Side-chain replacements in a minibinder against a plasmid stabilization protein

A tyrosine sits among valines and lysines on a helix of the target, a bacterial plasmid stabilization protein. That helix and its neighbors form the site for the 85-residue minibinder followed here. Every structure and every effect on binding below came from prediction, and none was measured.

Target sequence: MTTKLVWTPRARSDVKKIYVDIGKSQPLAAERYFARFRAKAESLIDHPHLGERHPEIFPSARMLVEAPYVILYETVPDTDDDEIRCVEIVRVNDGRRDLRTLF

Starting binder: NKEEEIEEALERLEQRAEFFGISPKAFRKFLRAAKKLKAKSLAIQIAIQMFAEFLDSEEKEESLGEEIDEETLEELFDEVLRANQ

The predicted pose of the binder on its target:
Amino acid sequence: MTTKLVWTPRARSDVKKIYVDIGKSQPLAAERYFARFRAKAESLIDHPHLGERHPEIFPSARMLVEAPYVILYETVPDTDDDEIRCVEIVRVNDGRRDLRTLF
Amino acid sequence: NKEEEIEEALERLEQRAEFFGISPKAFRKFLRAAKKLKAKSLAIQIAIQMFAEFLDSEEKEESLGEEIDEETLEELFDEVLRANQ
Repeated sequence: MTTKLVWTPRARSDVKKIYVDIGKSQPLAAERYFARFRAKAESLIDHPHLGERHPEIFPSARMLVEAPYVILYETVPDTDDDEIRCVEIVRVNDGRRDLRTLF
Repeated sequence: NKEEEIEEALERLEQRAEFFGISPKAFRKFLRAAKKLKAKSLAIQIAIQMFAEFLDSEEKEESLGEEIDEETLEELFDEVLRANQ
């Protein structure tokens, strides 16, 4: 059984906004960030606990960094055990923001 | 091979469109507008820039309950081409 990777509609919209904001002037950079976001998230299929816990953002939050952006996700179930059924990407945002305001 | 590289880039853009929730109909409209300009110097980065402008336009029209027409896209893409010359 393989861990599933899911992107929430809001996370997809976050990535779209970043892609548009960059791609209108730096199209190759937009493509590079998109590929990096996808690759980092996909690594969670085999390593669902790779991201450090950040409960100050929301209780189940885990974080990956793709500077200057962060990828916020959670595991299902929200445990430190190896039996994770799903990794859900919740948000992708500029890491310099106060991330608590996103929730 | 430039032609092959462009086709590969357009296939990748279709995957982006799917990820972003853009309908196949809307993506084909993008393709028609972009290809109609038939820039012999259409570089991959220009195609991606056109796609970013298309995404922005689709979001704005969707919030108004409208659909951007193909002629408006062509005008937008023509402006992108001129800005990169």

At the start, the binder's first helix set Phe19 and Phe20 against a patch around target Val15 and Phe34, while its Arg16 paired with target Glu31. Its third helix ran along the target from Tyr19 to Leu28. Each round made replacements in the parent, meaning the best design up to that point.

Round 1 tried Phe20Gln + Gln45Met, and against the parent the variant lost heavily on predicted affinity. Binder Phe20 had nestled among target Val15, Lys16, Tyr19 and Phe34, and binder Gln45 had rested on target Pro27 and Leu28. The variant had no reliable bound arrangement. A polar amide plausibly suited the greasy patch poorly, but the two replacements could not be judged separately.

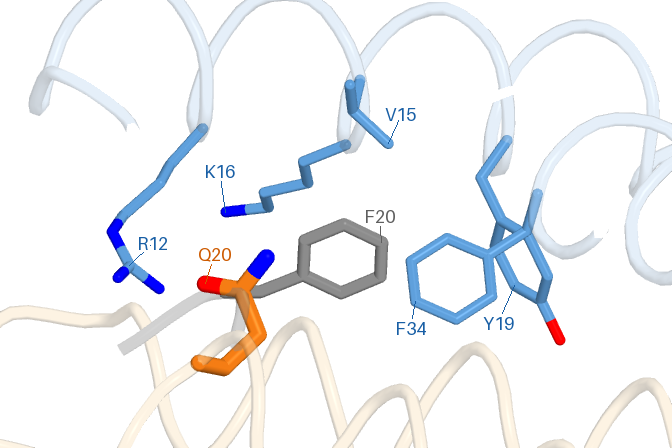
Phe20Gln near target Val15, Lys16, Tyr19 and Phe34, with the old side chain gray, the new one orange and target residues blue. Here and below, any dashes link polar atoms that lie close in one sampled model; the text follows the consensus of the predictions, so the two can differ.

With Phe20Lys + Glu59Phe in round 2, predicted binding weakened sharply. Binder Glu59 had only grazed target Lys16, and the variant could not be placed with confidence. Lysine at position 20 would bring a positive charge into a largely nonpolar patch beside that same target lysine, a likely cost, although Phe59 may have contributed.

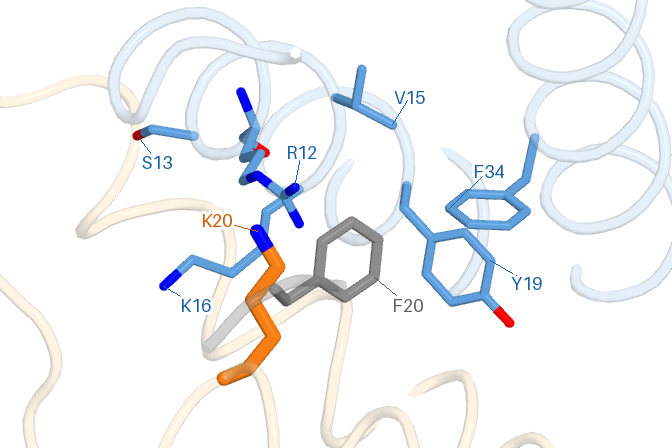
Phe20Lys, laid onto the parent's pose, with target Val15, Lys16, Tyr19 and Phe34.

In round 3, the modelled interaction made by the Phe51Ala variant lost much of the parent's strength. Binder Phe51 had leaned on target Tyr19, and with only a methyl group there, no dependable pose emerged. The ring may both cover the tyrosine and brace the binder's own helices.

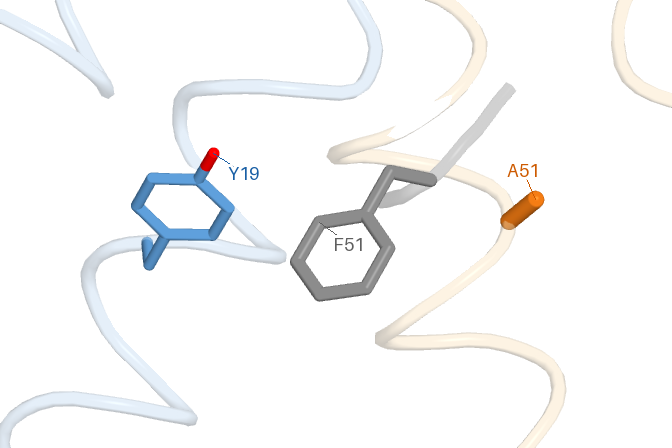
Phe51Ala beside target Tyr19.

Round 4's Phe19Glu variant fell far behind the parent on predicted affinity. Binder Phe19 had touched target Trp7, Arg12, Val15, Phe34 and Arg38, with a backbone hydrogen bond to Arg12. Glutamate kept the Phe34 contact and formed a salt bridge with Arg38, but lost the rest. The new ion pair apparently could not repay the cost of putting a charge on this nonpolar surface.

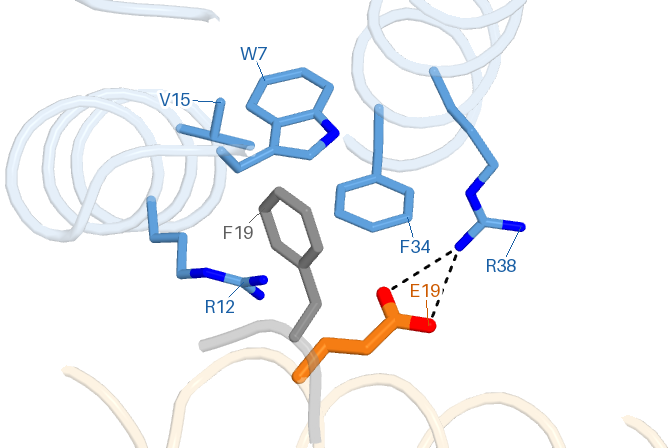
Phe19Glu among target Trp7, Arg12, Val15, Phe34 and Arg38.

With Leu13Lys + Arg16Leu in round 5, computed binding weakened greatly. Binder Arg16 had bridged to target Glu31 and lain against Phe34, whereas leucine touched Tyr19 and Phe34. Binder position 13, once only brushing target Tyr19 and Glu31, took over the salt bridge. The relocated charge may have been a poor substitute, though either replacement could have caused the loss.

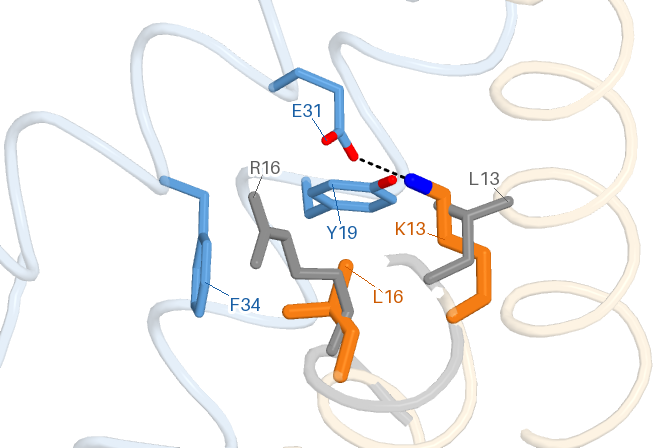
Leu13Lys + Arg16Leu with target Tyr19, Glu31 and Phe34.

The interaction made by round 6's Leu55Gln variant was predicted to be far weaker than the parent's. Binder Leu55 had covered target Tyr19 and Val20, but glutamine met Lys16 instead and the pose shifted. Binder Gln45 left target Pro27 and Leu28, while new contacts appeared, including a salt bridge from binder Arg12 to target Glu31. The leucine probably helped hold the third helix in register.

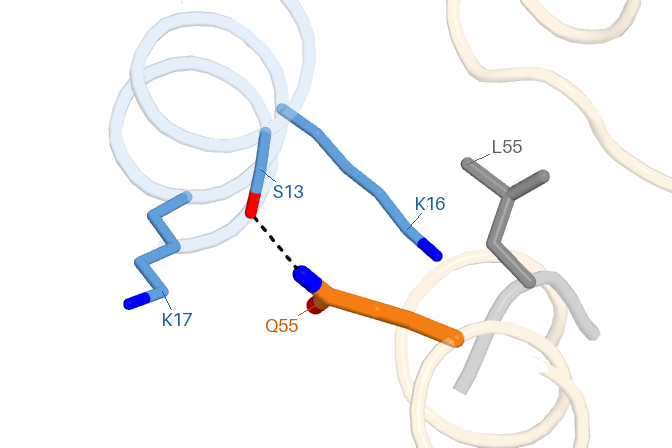
Leu55Gln, with the parent laid onto the new pose, near target Ser13, Lys16 and Lys17.

Against the parent, round 7's Phe20Asp + Asp56Phe variant lost badly on predicted affinity. Binder Asp56 had touched target Val20 and formed a salt bridge with Lys24. The variant gave no trustworthy complex. It removed that ion pair and put a carboxylate where Phe20 had been, and either could have been costly.

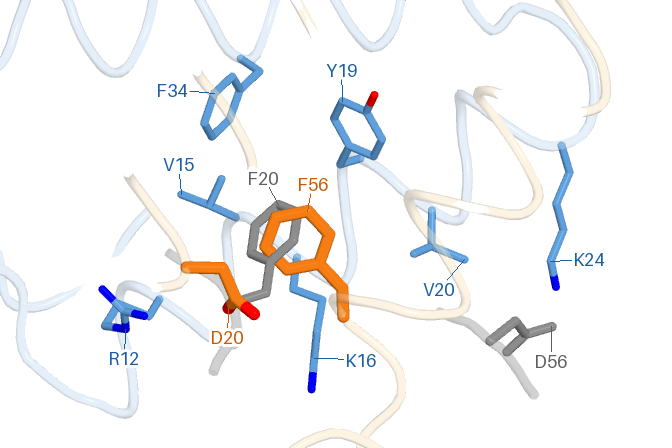
Phe20Asp + Asp56Phe with target Val15, Lys16, Tyr19, Val20, Lys24 and Phe34.

With Ala52Gly in round 8, predicted binding weakened. Binder Ala52 had fitted against target Gly23 and Lys24, while glycine merely skimmed Val20. Binder Gln49 and Glu53 also lost hold of Lys24, including Gln49's hydrogen bond to its backbone, although binder Arg12 gained a bridge to target Glu31. Glycine likely left a gap and loosened the helix.

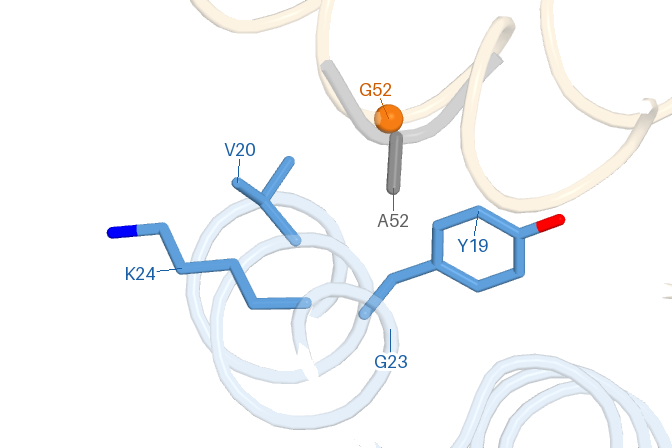
Ala52Gly facing target Tyr19, Val20, Gly23 and Lys24.

In round 9, the modelled interaction of the Phe19Val variant kept about the strength of the parent, which stayed in place. Valine retained the backbone hydrogen bond to target Arg12 and the contact with Phe34, giving up the ring's other contacts. Set beside round 4, this suggested that nonpolar character and the hydrogen bond mattered more here than size.

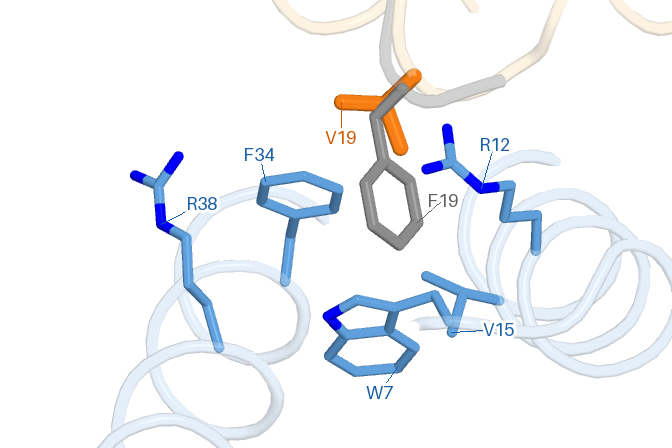
Phe19Val among target Trp7, Arg12, Val15, Phe34 and Arg38.

Round 10's Glu53Arg variant roughly tied with the parent on predicted affinity and was not kept. Both side chains lay against target Lys24 without a salt bridge. Since reversing the charge made little difference, the contact probably ran through the lysine's hydrocarbon stem.

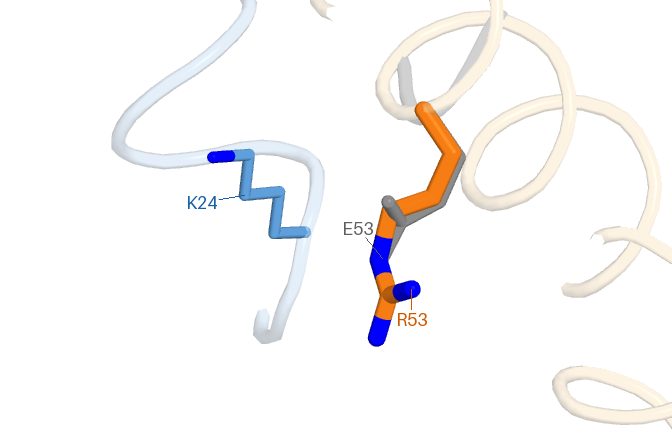
Glu53Arg beside target Lys24.

With Phe20Ile in round 11, computed binding weakened. Isoleucine held on to target Lys16 but lost Val15, Tyr19 and Phe34, and a new contact between binder Ile48 and target Tyr19 did not make up the difference. Being nonpolar was seemingly not enough, as the shorter, branched side chain lacked the ring's reach.

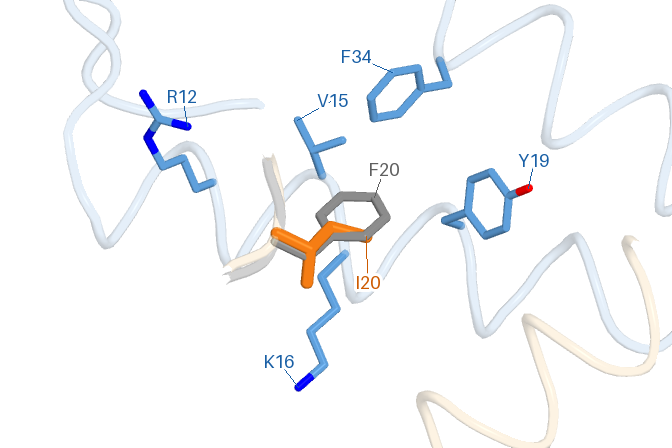
Phe20Ile with target Val15, Lys16, Tyr19 and Phe34.

The interaction made by round 12's Phe20Met + Phe51Leu variant lost predicted strength against the parent. Methionine reached target Lys16, Tyr19 and Phe34 but missed Val15. Binder Leu51 still touched Tyr19, as Ile48 now did. Aliphatic chains may have fitted the target's rings less snugly, though the loss could not be assigned to either replacement.

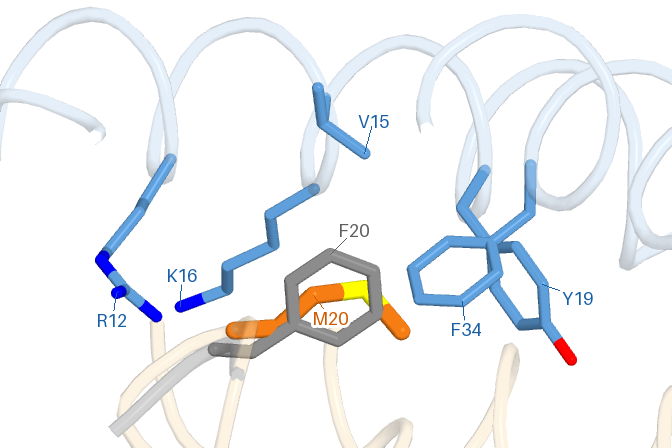
Phe20Met with target Val15, Lys16, Tyr19 and Phe34.

Against the parent, round 13's Glu53Phe variant won on predicted affinity and became the new parent. Like glutamate and arginine before it, binder Phe53 rested on target Lys24. The partner was unchanged, so the gain perhaps came from a broad ring covering the lysine's stem better than either charged side chain.

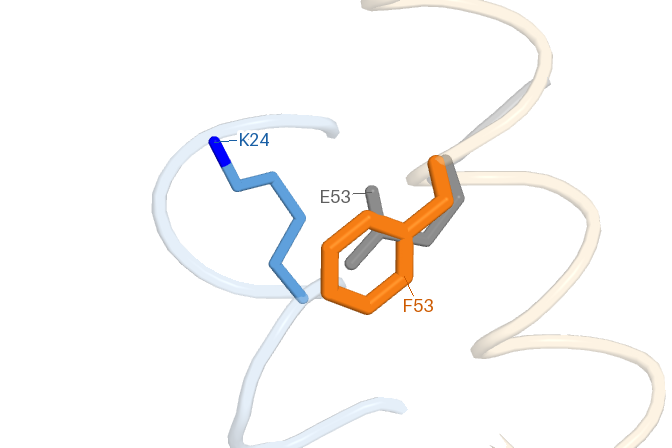
Glu53Phe beside target Lys24.

With Ala34His + Ile48Thr in round 14, predicted binding improved, and both were carried forward alongside Phe53. Binder position 34, in the second helix, had no lasting target contact before or after. Binder Ile48 had touched target Pro27 and Glu31, whereas threonine touched only Pro27. A smaller, more polar residue may sit more comfortably near the glutamate, but neither replacement was tested alone.

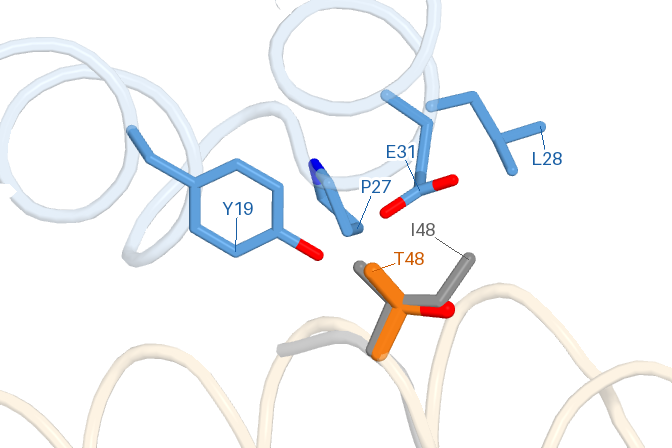
Ile48Thr with target Tyr19, Pro27, Leu28 and Glu31.

In round 15, the modelled interaction of the Ala9Arg variant lost a great deal of strength against the new parent. Neither side chain made steady contact with the target, so the contacts offered no explanation. A bulky charge might have disturbed the binder's own fold.

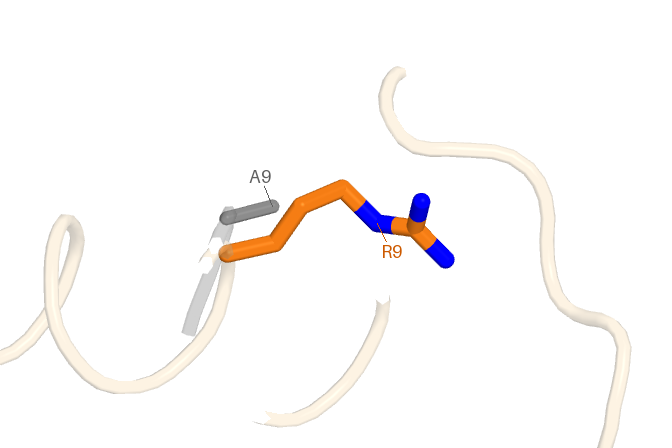
Ala9Arg, with no target residue close enough to draw.

Round 16's Gln15Glu variant about matched the parent on predicted affinity and was not adopted. Binder Gln15 had made no steady contact, while glutamate formed a salt bridge with target Arg38, and binder Arg16 gained a contact with target Tyr19. An exposed ion pair often earns little, because both partners must give up water.

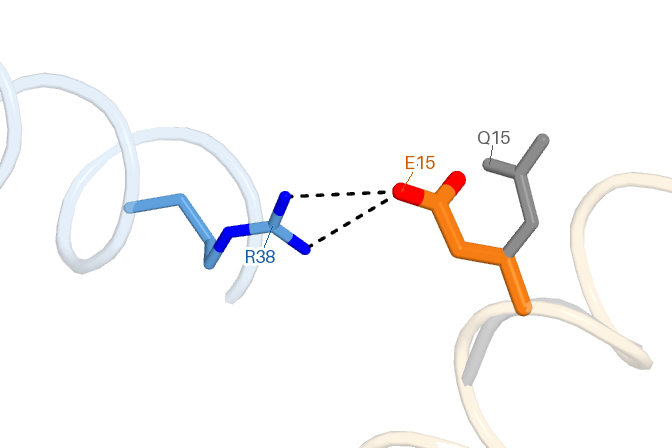
Gln15Glu beside target Arg38.

With Gln15Glu + Ser41Leu in round 17, predicted binding weakened severely. This time binder Glu15 scarcely reached target Arg38, and binder Thr48 gained a contact with target Glu31. Binder position 41, in a loop, stayed clear of the target with either side chain. These small changes did not account for so large a loss.

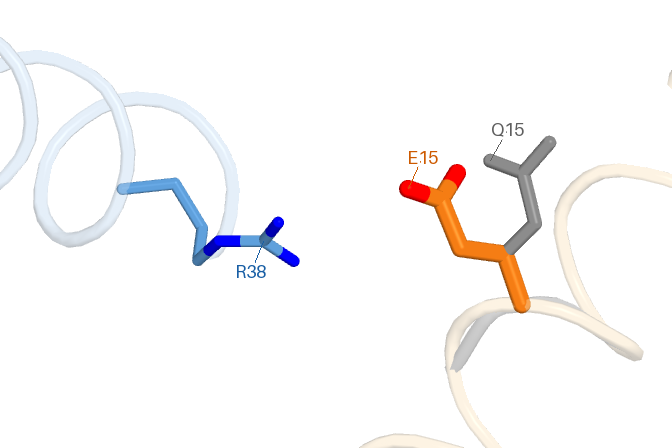
Gln15Glu in the round 17 variant, with target Arg38.

The interaction made by round 18's Ser41Leu variant was also computed to be far weaker than the parent's. Again, neither serine nor leucine held any target contact. Since Gln15Glu alone had been neutral, Ser41Leu was the likely cause in round 17 too. Serine may stabilize the turn into the third helix, a role that leucine cannot easily fill.

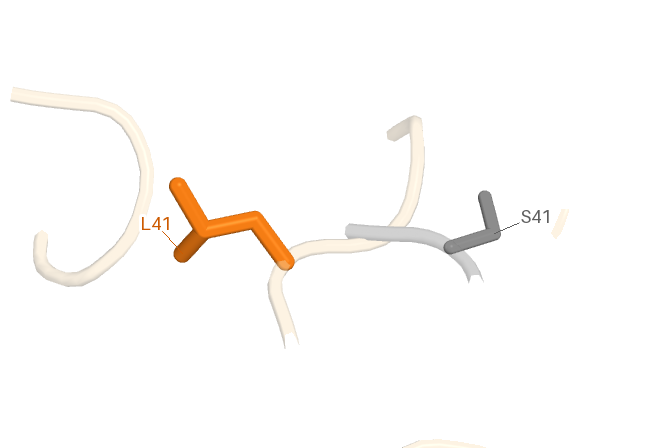
Ser41Leu, with the parent laid onto the new pose and no target residue close enough to draw.

The best design overall was the round 14 variant, Ala34His + Ile48Thr + Glu53Phe relative to the start. It was predicted to bind better than the starting design, through a confidently modelled interface in which binder Arg12 joined Arg16 in pairing with target Glu31.

Final binder: NKEEEIEEALERLEQRAEFFGISPKAFRKFLRAHKKLKAKSLAIQIATQMFAFFLDSEEKEESLGEEIDEETLEELFDEVLRANQ

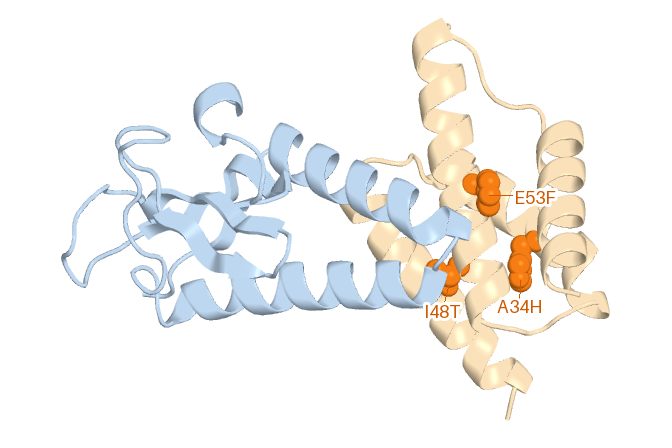
The final complex, with the target pale blue, the binder pale orange and the side chains at Ala34His, Ile48Thr and Glu53Phe as orange spheres.

For this target, the predictions favored nonpolar cover over Val15, Tyr19, Val20 and Phe34. On the binder, that meant phenylalanine at 20 and 51, leucine at 55, and a nonpolar residue at 19, where valine also served. Around target Gly23 and Lys24, they favored alanine at binder position 52 and an aromatic ring at 53. The best design also kept binder Arg16 facing target Glu31 and binder Asp56 facing target Lys24, and carried Thr48 with His34, though these positions were only changed in pairs.

The predictions argued against polar or charged side chains on the nonpolar patch, even when they gained a salt bridge, and against shrinking binder Phe20, Phe51 or Ala52. They also favored leaving binder Ala9 and Ser41 alone, since a residue with no steady target contact may still support those that carry the interface.